Designing a minibinder for a COQ10 START domain protein

The target is a coenzyme Q-binding protein with a COQ10 START domain, from Pseudomonadota. Its site spans helical, strand and loop residues, many of them hydrophobic, with several lysines and a glutamate among them.

Target sequence: MSSLSQTKILPYPAKKIYDLVMDIEKYPEFLPWCKQAKIVEKISEENLRADLLINFKNLFEKYRSDVKHGKSRPDEFFVDVIAIQGPFKNLVNKWKFRDLENENCEVEFFIEFEFNSIFLTKMVGTIFEKAVTKMMDAFEVRAEKLDPETSSG

Starting binder, 77 residues in three helices: MSEEELLKILKEYIKKYIEKFKNTKDEKQKKVLKVLKEVQKEIENNKFEDIAFDLFLFLPVTVTKIERFEKEEKAKQ

Computed backbone of the complex, before any changes:
């Protein structure tokens, strides 16, 4: 079992980042590893299932996740993701977005994963922090491009 | 494990499966072989920082497929 936790302060309201993470079907527009993303079932307003088709050099893997999301406090949103089909023995991904002063937010990111192979789990665990950092950077870059206030200068 | 240790393990792993699949007639294994050769070149020609994310995708996408091939092969024995 490998896990990672990161916290980052971003210069956006929490709702903006929460909405970006929840705009799952737009992931192929800015995540090059994501070939397709589809919400396949809406269970409730706070619970859905989504499929992602992961692309690496024209090899594809599909995984299905259960996504719970919403507002946990007046100043805090969450997104809780559990893989229910795919190559993982276990995958849990949890986001929290909390409003701070001056229209900043604190983003907490947690991920825990396990493959059936202990060897594979150890190898992924070694590169995992760099990979998560790059993925978080992609969401931050996307937020900047979609924010007319930051681009109107 | 360090980045150097990881790269050493990956180079040996990739070399092993390039050799194992080099004459394969299986279309799924041919696709994996192509990716193994491409990743081998990436590791040889680039700094770790520039390929770390590719390796992050390589492992769950490609190595999982190799492990499935190995499992299927053992089931036939």
């Amino acid at each position: 079992m490998s896990s990672l936790s990161q916290t980052k302060i971003l210069p956006y309201p929490a709702k903006k980042i929460y909405d970006l993470v929840m705009d799952i079907e737009k992931y192929p527009e800015f995540l090059p590893w994501c070939k397709q993303a589809k919400i396949v079932e809406k269970i409730s307003e706070e619970n859905l299932r989504a499929d992602l088709l992961i692309n690496f050099k024209n090899l594809f893997e599909k995984y299905r996740s259960d996504v719970k999301h919403g507002k946990s406090r007046p100043d805090e949103f969450f997104v809780d993701v559990i893989a229910i089909q795919g190559p993982f023995k276990n995958l849990v991904n949890k986001w929290k977005f909390r409003d701070l002063e001056n229209e900043n937010c604190e983003v907490e990111f947690f991920i825990e994963f396990e493959f059936n192979s202990i060897f594979l789990t150890k190898m992924v665990g070694t590169i995992f922090e760099k990979a998560v950092t790059k993925m978080m950077d992609a969401f931050e870059v996307r937020a900047e491009k979609l924010d007319p206030e930051t681009s109107s200068g | 494990m360090s980045e150097e240790e990881l790269l050493k393990i990956l180079k040996e792993y990739i070399k092993k499966y390039i050799e194992k699949f080099k004459n394969t007639k299986d279309e799924k294994q041919k696709k994996v072989l192509k990716v193994l050769k491409e990743v081998q070149k990436e590791i040889e020609n680039n700094k770790f920082e520039d390929i770390a994310f590719d390796l992050f995708l390589f492992l769950p996408v490609t190595v999982t497929k190799i492990e499935r091939f190995e499992k299927e092969e053992k089931a036939k024995q």

Every structure and binding outcome here comes from computation, not measurement. Each candidate mutates the parent, the best binder so far, and is compared with it.

1. With D54R+F56D+F58W, how does binding compare with the parent's? Result: Much worse, by prediction. In helix 3, binder F56 lies against target V124, I127, F128 and A131, while aspartate reaches only I127 and A131. A charge in this greasy patch is probably costly. Binder W58 keeps contact with target F56, but R54 nearly loses it.

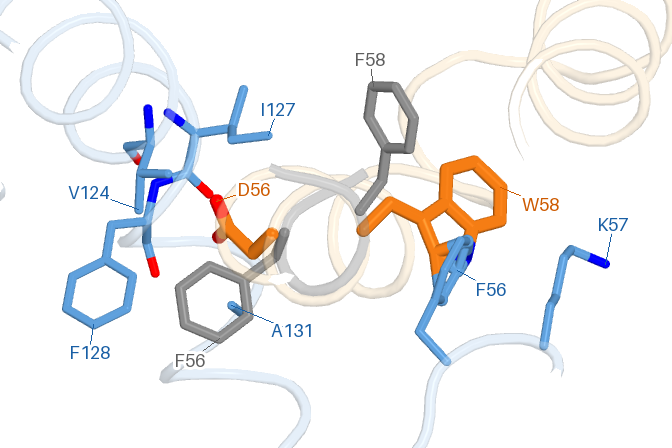
F56D and F58W near target F56, V124, I127, F128 and A131, with old side chains gray, new ones orange and target residues blue. In every panel, a dashed line is a polar contact in that particular model; the description keeps to bonds found in a majority of the models.

2. If we introduce S2I+E3D+I9D, should the binder improve? Result: No, expect a large decline. Binder I2 gains contact with target T126, but in helix 1 the shorter D3 loses the salt bridge to target K130. Binder D9 gives up target M123 and leaves a carboxylate beside target F119, probably a poor match.

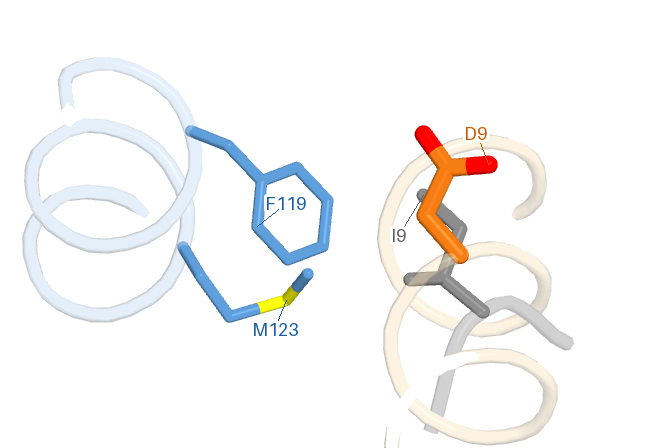
I9D beside target F119 and M123.

3. Would you expect V39F+L57Y+L59F to help engage the target? Result: No, it should hinder engagement greatly. Binder Y57 trades target F56 for I54 and Y63, and binder F59 trades target M123 and V124 for F119. In helix 2, binder F39 loses target K57, as do the salt bridges from binder E38 and E42. The larger rings may crowd the interface.

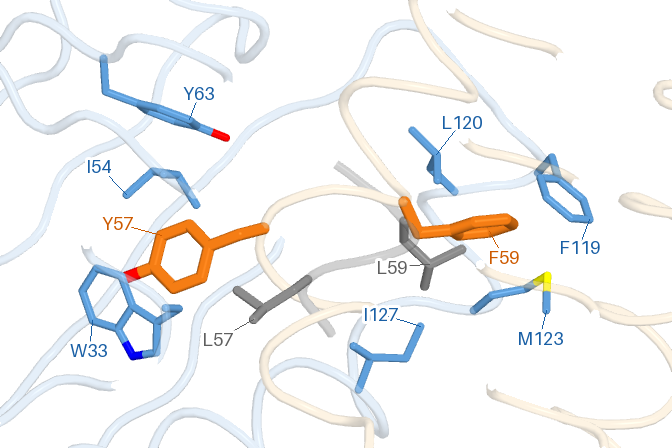
L57Y and L59F among target W33, I54, Y63, F119, L120 and M123.

4. Is Y13M+V32Y likely to hurt the interaction? Result: Yes, it likely does. Binder Y32 makes fuller contact with target L59, but M13 loses the tyrosine's contact with target F119, and binder R68 loses its salt bridge to target E61. These losses may outweigh the gain.

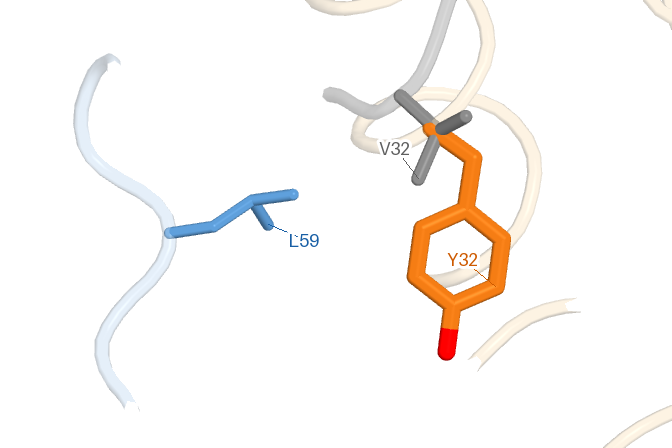
V32Y beside target L59.

5. Is binding better or worse with F53M+F58M+R68H? Result: The prediction is far worse. Binder M53 keeps target W33 and A131 but exchanges K134 for M135, while M58 still meets target F56. Binder H68 loses the salt bridge to target E61. That loss, or giving up two rigid rings for flexible chains, could be responsible.

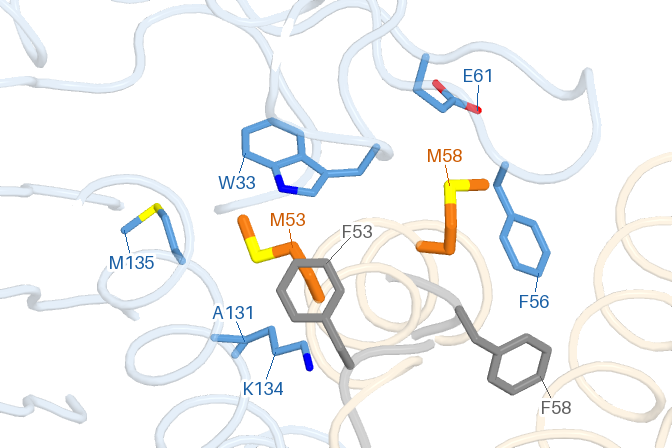
F53M and F58M near target W33, F56, E61, A131 and M135.

6. Should we expect L10A+F58Y+R68I to improve the binder? Result: No, expect a steep decline. Binder Y58 retains contact with target F56. However, A10 is too short to reach target M123 as leucine does, and I68 cannot pair with target E61, so both packing and charge pairing may suffer.

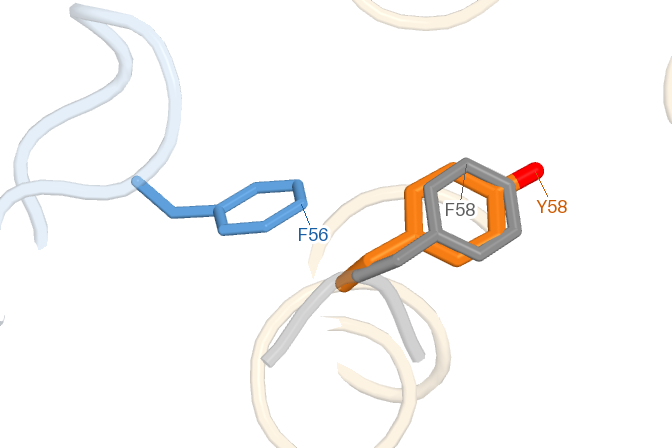
F58Y beside target F56.

7. Would D54I+V61R+V63L help engagement? Result: No, it should be a major hindrance. Binder I54 keeps target F56, and L63 adds target F119. Binder R61 forms a salt bridge with target E61 but abandons valine's contacts with target F56 and L59. The binder also settles differently, suggesting that arginine fits this hydrophobic spot badly.

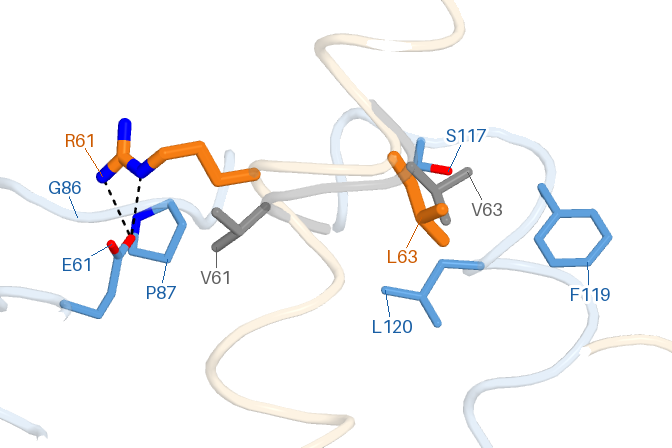
V61R and V63L near target E61, P87, F119 and L120, with the old binder laid onto the new pose.

8. Is L6F+T64V+K74A likely to harm the interaction? Result: No, it should actually help, and this candidate becomes the parent. Binder F6 meets target M123, T126 and I127, as leucine does. Binder V64 swaps a hydroxyl for a methyl and adds target F115 and L120 to its P87 contact. Position 74 stays off the interface. The extra hydrophobic contact is a plausible cause, though no mutation is isolated.

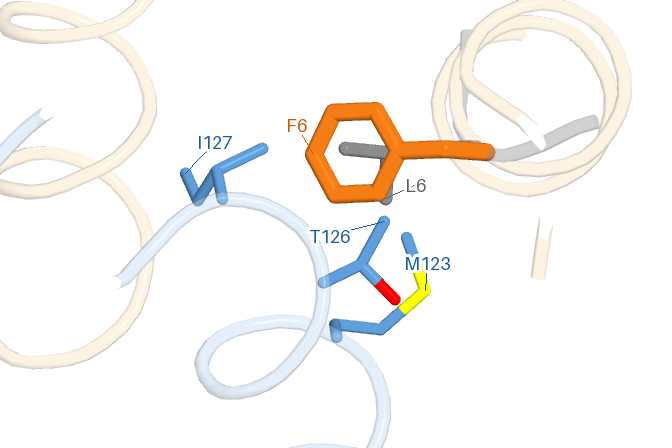
L6F against target M123, T126 and I127.

9. Does E42Q+L57I+F58L leave the binder holding the target more or less tightly than the parent? Result: Far less tightly, as modelled. Neutral binder Q42 loses the salt bridge to target K57. Binder I57 moves from target F56 to I54, and although L58 still touches target F56, binder V35 lets go of it. The hold on this part of the target appears to loosen.

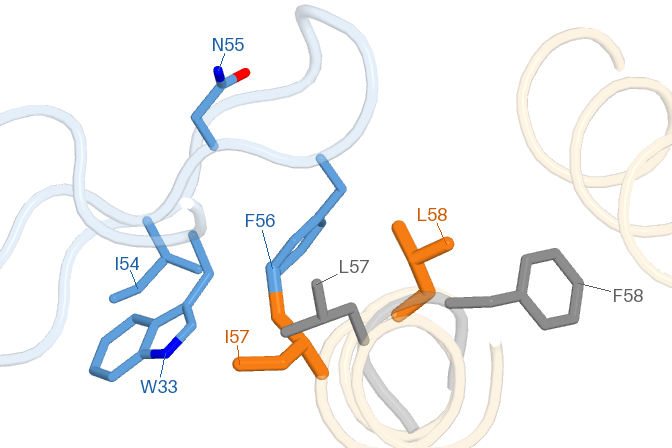
L57I and F58L near target W33, I54, N55 and F56.

10. If we introduce E3L+F6H+R68Q, should we expect improvement? Result: No, expect a sharp decline. Binder L3 and Q68 lose the salt bridges to target K130 and E61, respectively. Binder H6 hydrogen-bonds to the backbone of target K122 but leaves T126 and I127, and binder M1 comes away too. Helix 1 seems less well anchored.

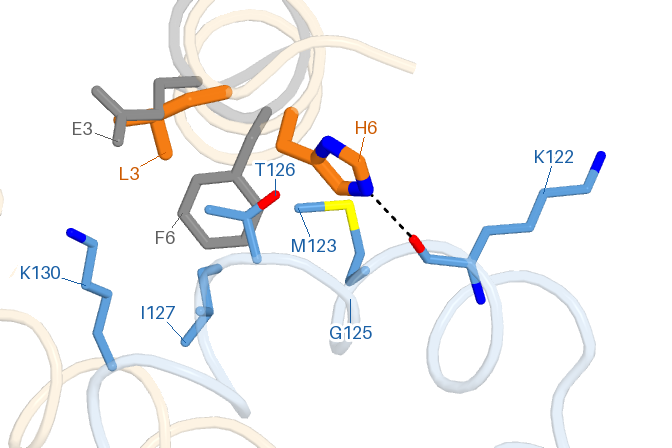
F6H and E3L near target K122, M123, T126, I127 and K130.

11. Would you expect M1D+V35I+K65N to aid engagement? Result: No, it should hinder it severely. Binder I35 preserves valine's contacts, but D1 loses target K122, M123 and T126. Binder N65 retains only a hydrogen bond to target E61, where lysine offers a salt bridge, contact with target L59 and a bond to the target F60 backbone. Positions 1 and 65 are the likelier causes.

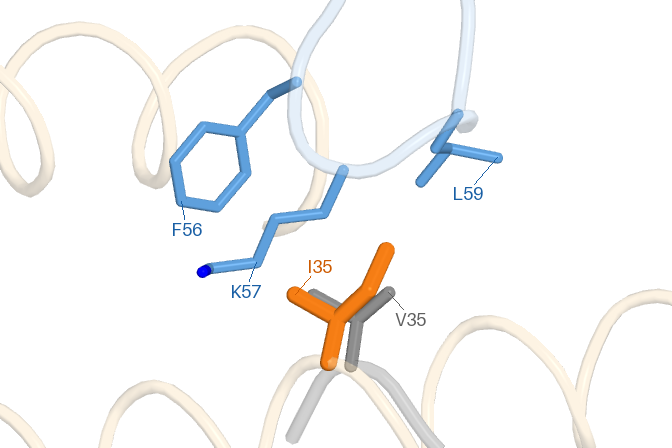
V35I against target F56, K57 and L59.

12. Is F6P+F53I+P60K likely to hurt? Result: Yes, it likely weakens binding. Binder P6 keeps only target M123 and may distort helix 1, while I53 loses target W33. Binder K60 leaves target F115 but gains contact and a backbone hydrogen bond with target Y63. The lost hydrophobic contacts may matter more.

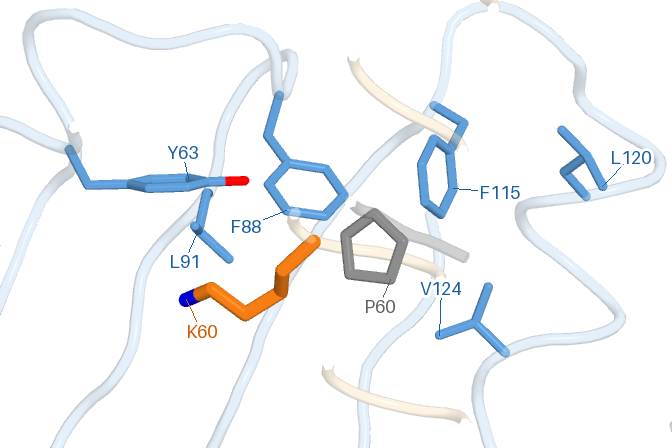
P60K near target Y63, F115, L120 and V124.

13. With V32F+F53D, does the binder fare better or worse than the parent? Result: Much worse, in the prediction. Binder F32 only grazes target L59, like valine. Binder D53 forms a salt bridge with target K134 but loses W33 and A131. The charge pair apparently cannot replace the ring's packing.

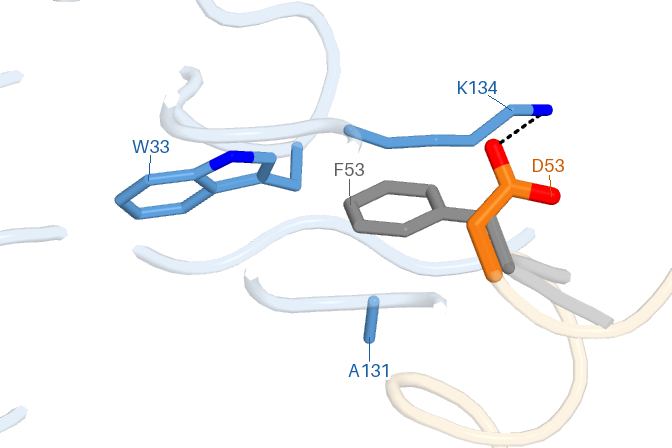
F53D near target W33, A131 and K134.

14. Should the binder improve with K28E+P60L? Result: Yes, improvement is expected, and this becomes the parent. Binder L60 keeps target F115 and adds contact and a backbone hydrogen bond with target Y63. Unlike proline, leucine has a backbone NH to donate, and unlike lysine here, it stays against target F115. Binder position 28 makes no lasting contact, though its charge reversal could contribute.

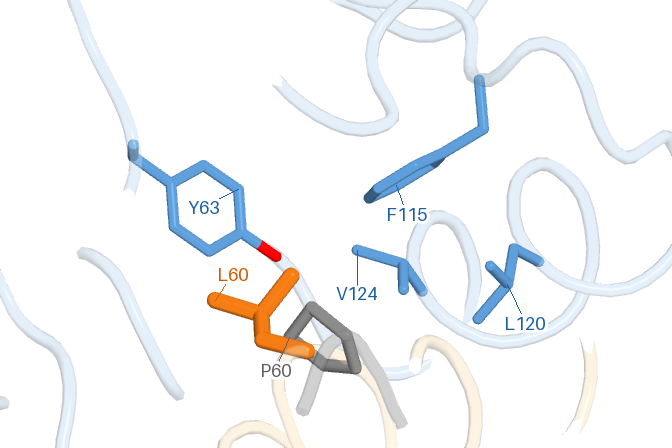
P60L near target Y63, F115, L120 and V124.

15. Would F6L+L60I help the binder engage? Result: No, predicted engagement seems unaffected, so the parent stays. Binder L6 touches the same residues as phenylalanine. Binder I60 keeps the backbone bond to target Y63 but loses packing with Y63 and F115, suggesting that this packing is not essential.

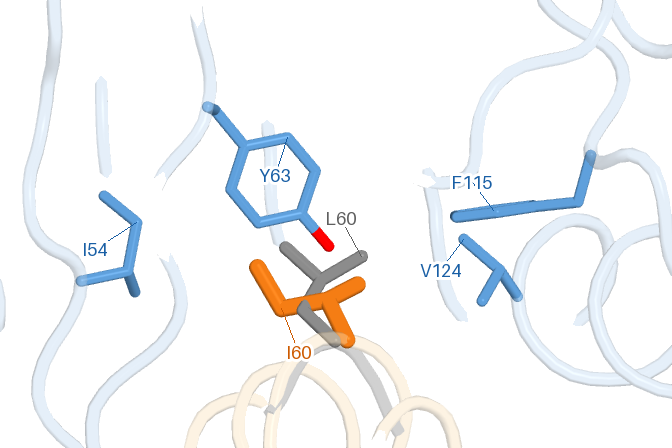
L60I near target I54, Y63, F115 and V124.

16. Is F6L+K30R likely to hurt the interaction? Result: No, it probably stays the same, and the parent is kept. Binder L6 again covers target M123, T126 and I127, and position 30 is off the interface. Leucine and phenylalanine look interchangeable here, hinting that candidate 8 owes its gain to its other mutations.

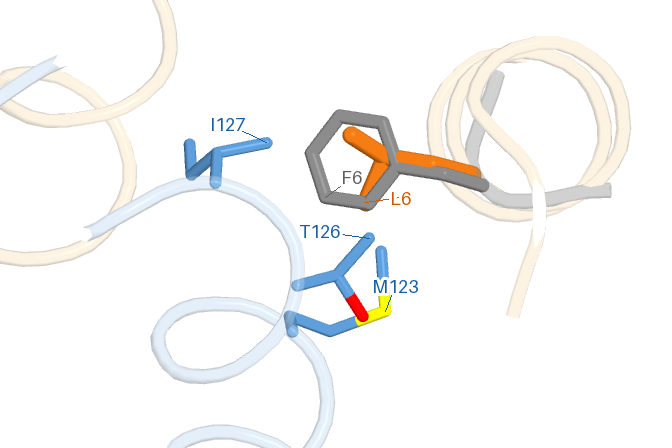
F6L against target M123, T126 and I127.

17. Is binding better or worse with F48Y+V61F+T62F? Result: Far worse, as computed. Binder Y48 keeps target I127 and K130, and F61 adds target N55 to valine's contacts. However, binder F62 loses target L59, and neighboring binder L60 loses its bond and contact with target Y63. Added bulk may push this stretch out of place.

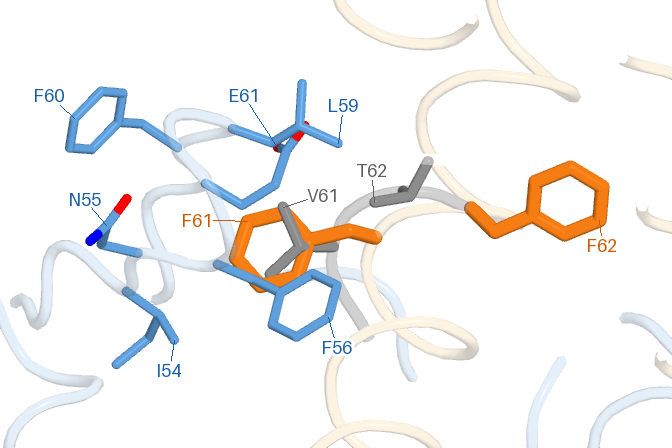
V61F and T62F near target I54, N55, F56, L59, F60 and E61.

18. If we introduce F6Y+T62R+E67L, should the binder improve? Result: No, expect a large decline. Binder Y6 keeps phenylalanine's contacts. Binder R62 loses target L59, and L67 loses both the hydrogen bond to target S117 and contact with L120, making these two the likelier causes.

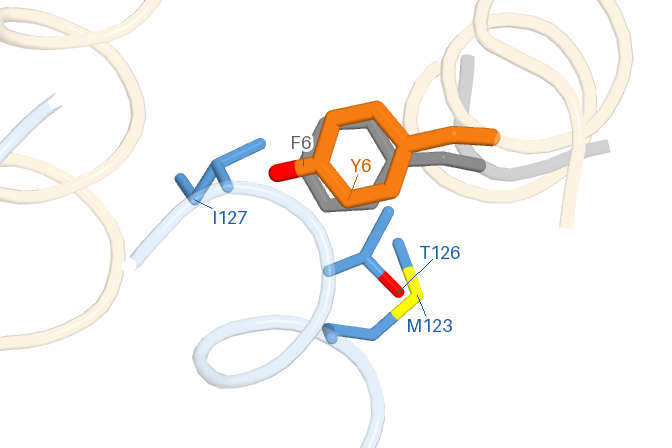
F6Y against target M123, T126 and I127.

The best design is candidate 14, which carries L6F+K28E+P60L+T64V+K74A and is predicted to bind far better than the start, with a confidently modelled interface.

Final sequence: MSEEEFLKILKEYIKKYIEKFKNTKDEEQKKVLKVLKEVQKEIENNKFEDIAFDLFLFLLVTVVKIERFEKEEAAKQ

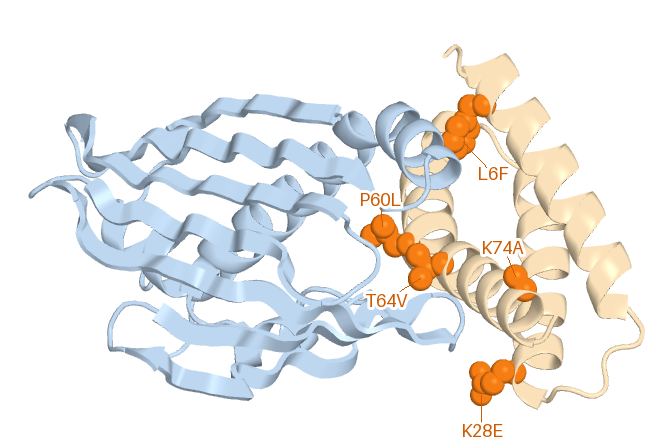
The final complex, with the target pale blue, the binder pale orange and side chains that differ from the start as orange spheres.

What does this target want? Since mutations come in groups, the preferences at single positions are inferences. The predictions favor a hydrophobic helix 3, with binder F53 against target W33 and A131, binder F56 against target V124, I127 and F128, and binder L57 and L59 alongside. They favor leucine or isoleucine at binder position 60, bonding through the backbone to target Y63, and compact side chains at V61, T62 and V64. In helix 1, leucine or phenylalanine at position 6 joins I9, L10 and Y13 to cover the target surface from F119 to I127.

Around this core, the predictions favor keeping binder E38 and E42 paired with target K57, binder K65 and R68 with target E61, and binder E67 with target S117. They disfavor charges at binder positions 9, 53, 56 and 61, bulky replacements at 62, and giving up hydrophobic contact for a new salt bridge.